Designing an antibody Fv against putative Fe(2+) transport protein A

The target is putative Fe(2+) transport protein A from Cyanobacteriota: MTGFTIEGSSLKLLKPQEQGVVSRIDSSRGDFVAQKLRSMNITLGTRVTVEQRSPRFLLRVGADQVALSDPLQDAIYVRLSR

The starting Fv, numbered sequentially along each chain, is: VH: QVQLVQSGAEVKKPGSSVKVSCKASGYTFTQSAISWVRQAPGQGLEYLGYIYPFDGYTNYNDKFKGRVTITADKSTSTAYMELSSLRSEDTAVYYCARLNLYSPDPRFDVWGQGTMVTVSS VL: DVVMTQSPLSLPVTLGQPASISCRSSQSLLTPDGINLLYWFQQRPGQSPRRLIYKASNRSSGVPDRFSGSGSGTDFTLKISRVEAEDVGVYYCMQALQEPPTFGQGTKLEIK

Here is the predicted structure of the unmutated complex.
């Protein structure tokens, strides 16, 4: 995975079992993306773990597992957590 | 109106420290990062580091690691940059700049007015 | 660190004529998902820098369409189709792919 950048790294670059902290949420496709992610408890500072990339993209958020559509995946940028 | 207002000019002796403030207004402070960049007289731009106010995460240019500390106070919407063990080479204008973490068009052209720090005996 | 090299460093231009500024990086700025993390800033005399172009080719809000950015990988160009008096200043490219973000040396644009 590319090192941390000023704009963060795409969530799609995390491998299964890798963790990140949400550092940017791109609203270019409209405010509904940020609203939908917030309803899934995904906001700036949220710690997430990629559990599966296919056939569905599954993300762990706290105790919950959520499936992300491609537009939602595309909007999320993270920094690697330790 | 989005605005970053920095503290005033400083004259410092070698070996001392300086702390520059950057007060944000016109936007939700925790939805942006604050970066610090300096410009020595007649020279180009040099990146110092940044902070995410939402969780306090910082990242520093290794050239300045150990001498630079960047902090943020969410209650006052203010970021700070402190540079210690000052040398004459640290004489520069210090800028803060914003990165909107939600923007579809990242409006990174919002910069503070700059703070001149002069280090001389 | 990624080294950013601009040319020319001094660019005298006749009013109304085009101007072109080159920026080269010591390594590719292309992300795995196809985005070039290359930025252009303008600094007018006595002012703070202003972002002109983000991600190689996207104009920032309020930037006139006579400014355009192009290029990919290691070679990038900022073009001004018709230089106006207000375009006088220093132009910087910046990479944001690798820590730390680094700037080119600057190109001083002046009217002949």

Nothing here is measured in an assay; all structures and effects on binding are a model's predictions.

1. Problem: How does heavy P104→S, in CDR-H3, look for binding? Solution: Promising, as predicted binding improves. The proline rests against target S28, whereas the serine only grazes target R24, D26 and S28. Elsewhere, heavy A33 gains contact with target I6, and light E99 with target T5. Removing proline's rigid ring may let the Fv settle more comfortably. This mutant becomes the baseline.

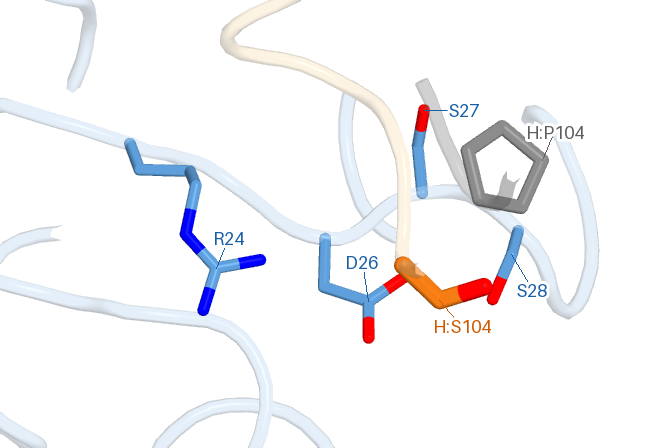
Heavy P104→S beside target R24, D26, S27 and S28, with the old side chain gray, the new one orange and target residues blue. The close-ups each come from a single predicted structure, whose polar contacts are dashed; the discussion ignores those that don't recur across predictions.

2. Problem: Is binding impaired by heavy F54→V, Y57→M and L101→Y together? Solution: Yes, the model predicts severe impairment. In the baseline, heavy F54 lies against target S23, L44 and G45, heavy Y57 against target F4 and R79, and heavy L101 against target R24 and L44. The mutant cannot be placed reliably, so both the loss of two CDR-H2 rings and the added bulk in CDR-H3 remain suspects.

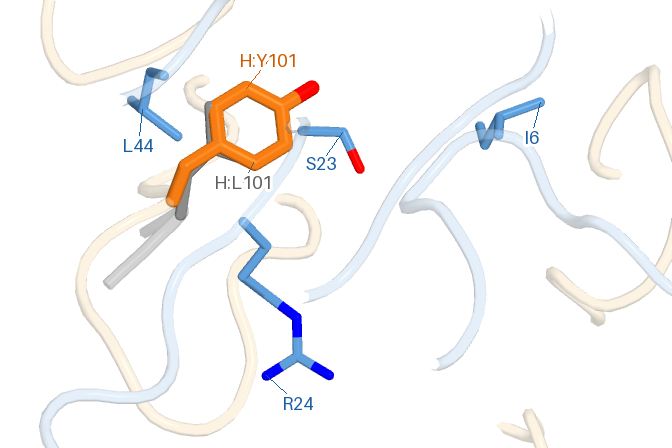
Heavy L101→Y with target I6, S23, R24 and L44.

3. Problem: Would you rate heavy Y102→I, in CDR-H3, as positive, negative or null for affinity? Solution: Negative, most likely, going by the prediction. The tyrosine meets target I25 and L44 while its backbone hydrogen-bonds to target S27. Isoleucine keeps only the L44 contact. Heavy S103 picks up backbone bonds to target I25 and S27, but this rearrangement apparently does not compensate.

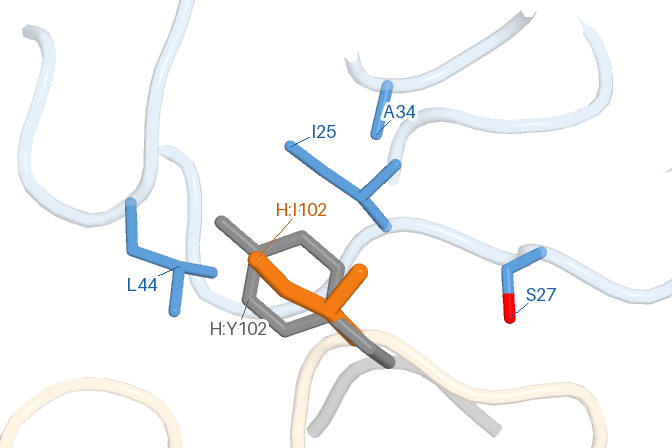
Heavy Y102→I among target I25, S27, A34 and L44.

4. Problem: Does light T31→H, in CDR-L1, improve binding, or is it a liability? Solution: It's a predicted liability. The threonine has no stable partner, and the histidine merely brushes target L13. Target I6 loses heavy A33 and gains light E99 as a neighbor, so the larger side chain may shift the fit without finding a useful contact itself.

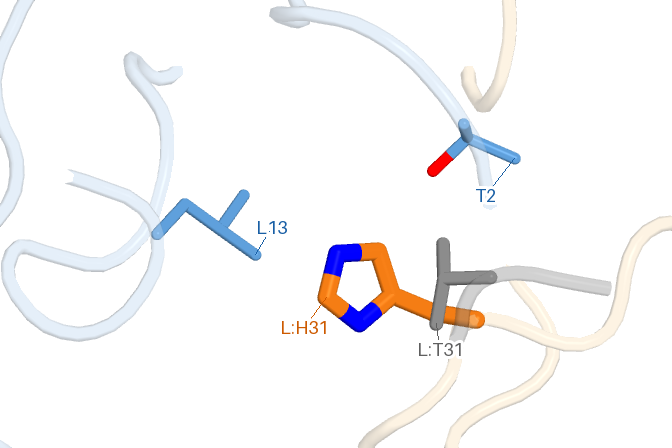
Light T31→H near target T2 and L13.

5. Problem: Should I expect heavy L99→I, Y102→I and P106→F, all in CDR-H3, to leave binding intact or change it? Solution: Expect a large change for the worse. Heavy position 99 still touches target I6, and heavy 106 still touches target E7 and R24, but heavy I102 again loses target I25 and S27. The decline exceeds that of Y102→I alone, suggesting a further cost from one or both companions.

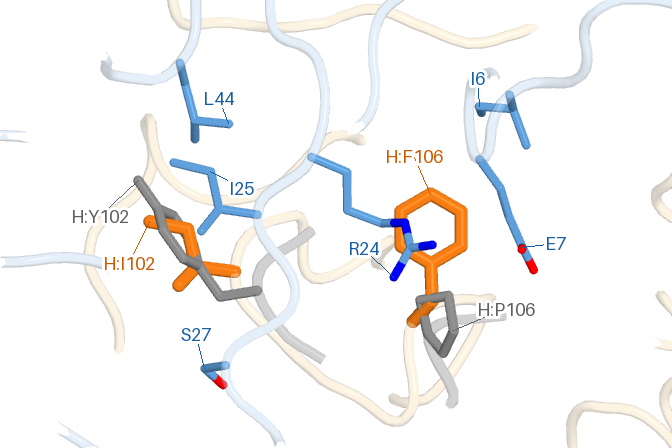
Heavy Y102→I and P106→F with target E7, R24, I25, S27 and L44.

6. Problem: True or false: heavy L101→N would cost the Fv some of its binding? Solution: True, and the predicted loss is large. Asparagine keeps the backbone bond to target I25 and the contact with target L44, and even adds a hydrogen bond to the backbone of target S23. However, leucine's packing against target R24 disappears. A nonpolar side chain seems worth more here than an extra bond, perhaps because burying an amide means stripping away its water.

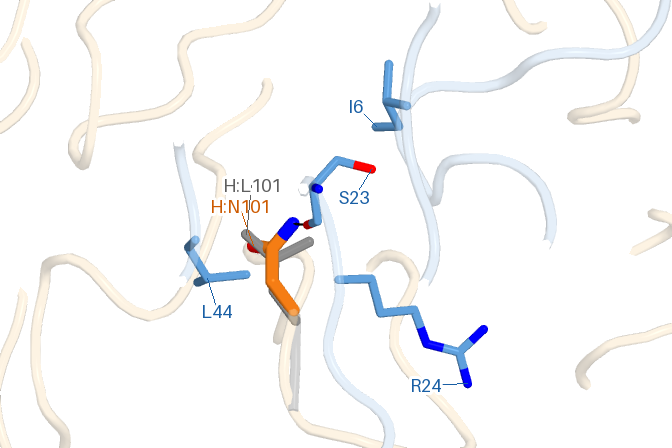
Heavy L101→N beside target I6, S23, R24 and L44.

7. Problem: How does light E99→M, in CDR-L3, look for binding? Solution: Unremarkable, with predicted binding about the same. Glutamate sits against target T5 and hydrogen-bonds to the backbone of target I6, while methionine makes no lasting contact. Those glutamate interactions apparently contribute little overall. The baseline stays as it is.

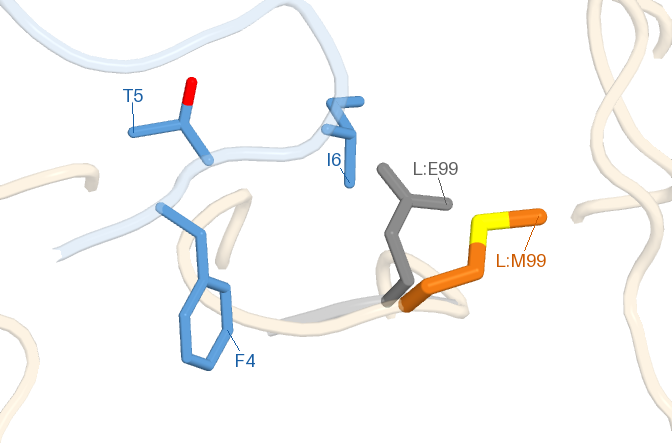
Light E99→M next to target F4, T5 and I6.

8. Problem: Is binding impaired by heavy Y50→F and S104→M with light E99→K? Solution: Yes, modelled binding is badly impaired. The mutations remove a hydroxyl from a CDR-H2 ring touching target I6, enlarge a side chain near target R24, D26 and S28, and reverse a charge beside target T5. No trustworthy pose emerges to show which matters most.

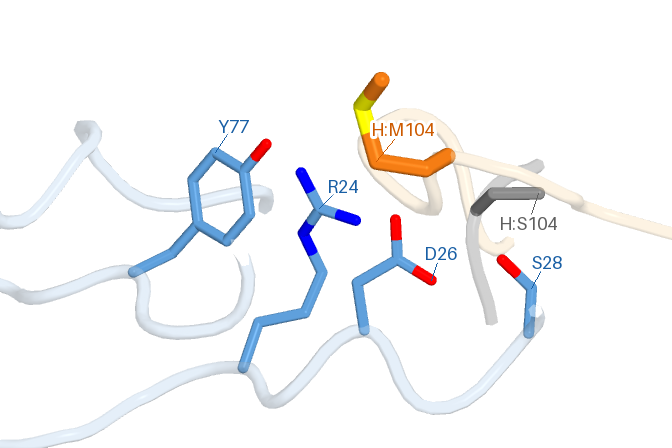
Heavy S104→M, overlaid on the baseline pose, with target R24, D26, S28 and Y77.

9. Problem: Are heavy Y50→N, L101→H and Y102→D together positive, negative or null for affinity? Solution: Strongly negative, the model predicts. Three side chains that cover target I6, R24, I25 and L44 become more polar or charged, and the binding geometry becomes uncertain. A poor match to this largely nonpolar surface would fit the single mutants at heavy 101 and 102.

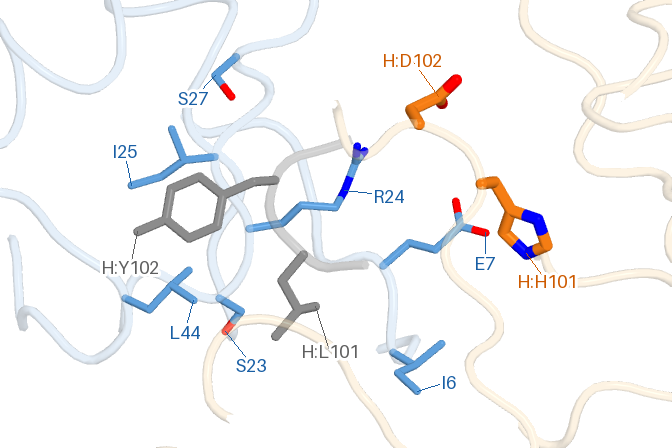
Heavy Y102→D and L101→H, overlaid on the baseline pose, near target S23, R24, I25, S27 and L44.

10. Problem: Does heavy L99→V improve binding, or is it a liability? Solution: Neither; it is computed to be roughly neutral. Valine reaches target I6 as leucine does, so a shorter hydrophobic side chain appears sufficient. The baseline keeps leucine.

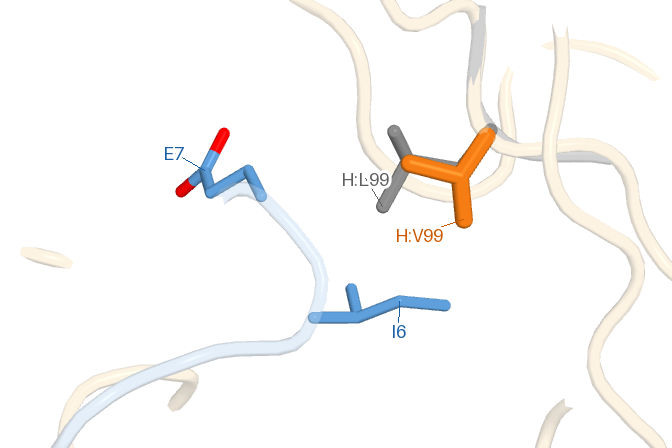
Heavy L99→V beside target I6 and E7.

11. Problem: Should I expect light K55→H, L97→Q and E99→V to leave binding intact or change it? Solution: Expect it to stay essentially intact. In CDR-L2, histidine removes a positive charge close to target R24 and skims target E7. Light position 97 remains in marginal contact with target T5, while light V99 trades target T5 and I6 for F4. These effects may be small or may cancel, and none of the mutations is carried forward.

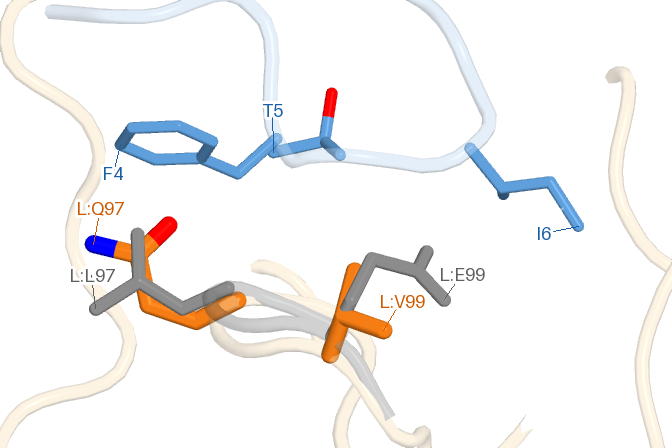
Light E99→V and L97→Q with target F4, T5 and I6.

12. Problem: True or false: heavy F54→N, L101→P and S103→D would cost the Fv some binding? Solution: True, much of the predicted binding is lost. With no dependable pose, any explanation is tentative. Proline lacks a backbone NH and could disrupt the pairing of heavy 101 with target I25. Asparagine removes the ring over target L44 and G45, and aspartate adds a charge at a residue whose backbone bonds to target R24.

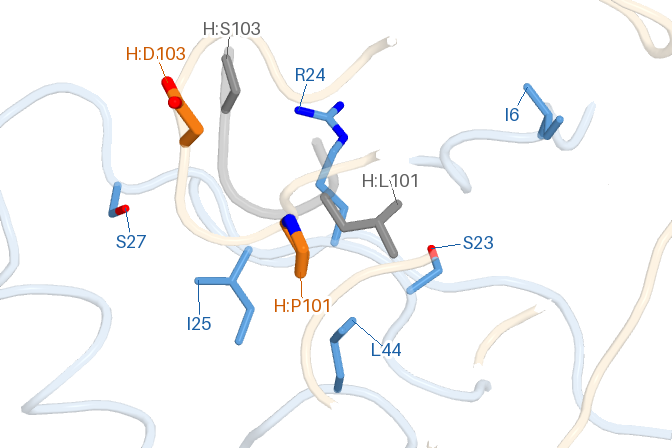
Heavy L101→P and S103→D among target S23, R24, I25, S27 and L44.

13. Problem: How do heavy F54→W, Y57→D and Y102→T look for binding? Solution: Very poor; predicted binding deteriorates sharply. Tryptophan retains target L44 and G45 but loses S23. Heavy D57 forms a salt bridge with target R79, yet heavy D55 loses its own, so the bridge merely moves. Threonine keeps a backbone bond to target S27 without covering target I25 and L44. New light-chain contacts with target T5, I6 and L13 seem unable to offset the lost packing.

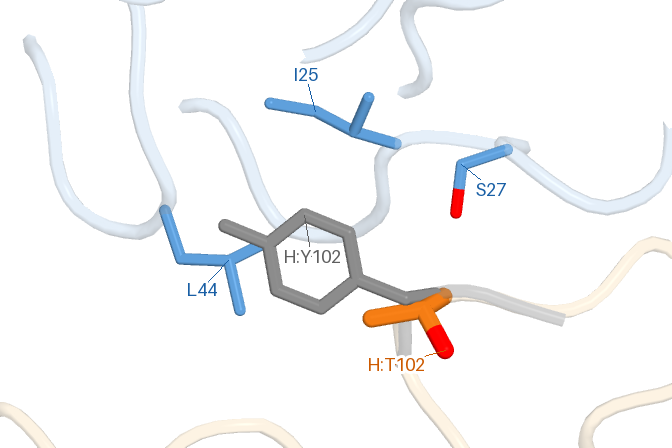
Heavy Y102→T with target I25, S27 and L44.

14. Problem: Is binding impaired by heavy S103→R with light T31→H and D33→K? Solution: Not at all; predicted binding is greatly enhanced. Light D33 hardly reaches target S10, but the longer, positive lysine forms a salt bridge with target D74 and hydrogen-bonds to its backbone and to target Y77. Light H31 now nestles against target F4 and G8, bonding to the G8 backbone, and light P32 gains target F4 and L13. Heavy R103 keeps serine's backbone bond to target R24. Since light T31→H alone is unfavorable, the lysine may reposition CDR-L1 so that histidine fits, though no mutant isolates its role. All three mutations enter the baseline.

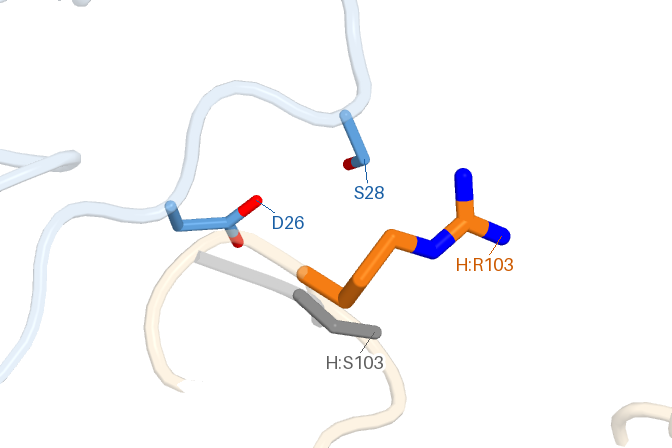
Heavy S103→R near target D26 and S28.

15. Problem: Would you rate heavy F54→I and D55→E with light E99→D as positive, negative or null for affinity? Solution: Negative, by a wide predicted margin. Heavy E55 preserves the salt bridge to target R79, and light D99 preserves contacts with target G3 and T5. Isoleucine holds target L44 but loses G45. A flat ring may suit that glycine surface better, but the contacts do not explain so large a drop.

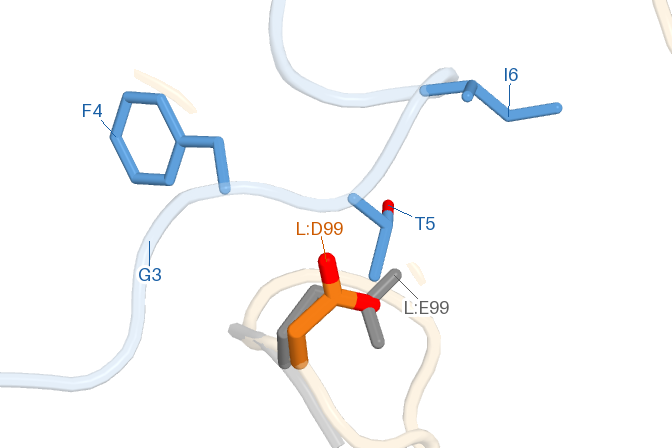
Light E99→D alongside target G3, F4, T5 and I6.

16. Problem: Do heavy Y102→T and R107→P with light L97→I improve binding, or are they a liability? Solution: They're a liability in the model. Threonine keeps the bonds to target S27 but gives up target I25, A34 and L44. Proline, in CDR-H3, exchanges a salt bridge with target E7 for contact with target I6. Light I97 loses target F4 and the backbone bond to target T5, and light H31 lets go of target G8. These losses probably outweigh the new packing around target I6 and S10.

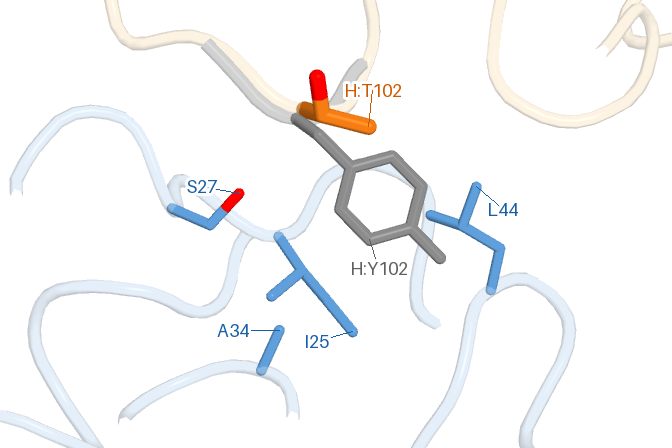
Heavy Y102→T among target I25, S27, A34 and L44.

17. Problem: Should I expect heavy D55→E and R107→K with light Y39→W to leave binding intact or change it? Solution: Expect it to become far worse. In the baseline, heavy D55 pairs with target R79, while heavy R107 and light Y39 hold target E7 by a salt bridge and a hydrogen bond. The charges are conserved, but tryptophan is bulkier than tyrosine and lacks its hydroxyl. Disturbed polar geometry is plausible, although the model offers no reliable pose to check.

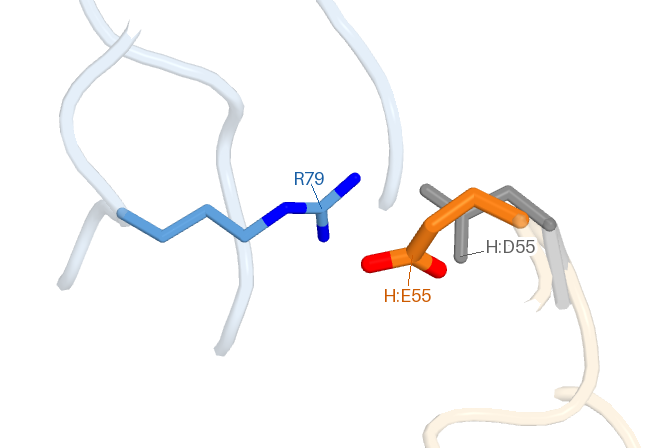
Heavy D55→E, overlaid on the baseline pose, beside target R79.

18. Problem: True or false: heavy Q31→F, Y52→E and R107→Y would cost the Fv some binding? Solution: False; predicted binding is about the same. Heavy position 31, in CDR-H1, stays at the fringe of target L44. Heavy E52 swaps packing against target I6 and S23 for a salt bridge with target R79. Heavy Y107 loses the bridge to target E7 but lies against target T5 and E7. The trades may balance, and the baseline is unchanged.

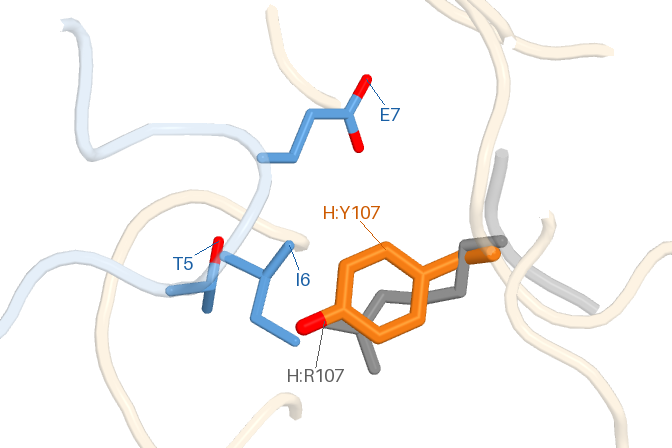
Heavy R107→Y with target T5, I6 and E7.

The best design is mutant 14, carrying heavy S103→R and P104→S with light T31→H and D33→K. It is predicted to bind far better than the starting Fv, with a confidently modelled interface.

Its sequence is: VH: QVQLVQSGAEVKKPGSSVKVSCKASGYTFTQSAISWVRQAPGQGLEYLGYIYPFDGYTNYNDKFKGRVTITADKSTSTAYMELSSLRSEDTAVYYCARLNLYRSDPRFDVWGQGTMVTVSS VL: DVVMTQSPLSLPVTLGQPASISCRSSQSLLHPKGINLLYWFQQRPGQSPRRLIYKASNRSSGVPDRFSGSGSGTDFTLKISRVEAEDVGVYYCMQALQEPPTFGQGTKLEIK

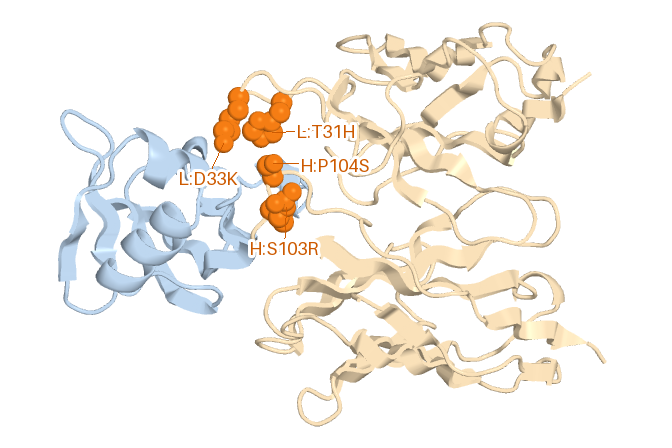
The whole final complex, with the target pale blue, the Fv pale orange and side chains that differ from the start as orange spheres.

Against this target, the predictions favor a CDR-H3 that pairs its backbone with target I25 and S27 while covering the nonpolar patch around target L44. Leucine at heavy 101 and tyrosine at heavy 102 have the clearest support, since every mutant replacing either fares worse. Serine is preferred to proline at heavy 104. In CDR-H2, the predictions favor keeping heavy F54 over target L44 and G45, and heavy D55 and Y57 at target R79, although that evidence comes only from combined mutations.

On the light chain, the favored arrangement has a positive K33 reaching target D74 and Y77, with light H31 against target F4 and G8, a pairing tested only alongside heavy R103. Light Y39 offers a hydrogen bond to target E7, and light L97 pairs its backbone with target T5.

There appears to be some latitude at heavy 99 and light 99, and the salt bridge from heavy 107 is dispensable in at least one combination. The predictions discourage polar replacements at heavy 101, smaller nonaromatic residues at heavy 102, and light T31→H on its own. They also warn against assuming that a conservative swap is harmless, or that a new hydrogen bond repays lost hydrophobic packing.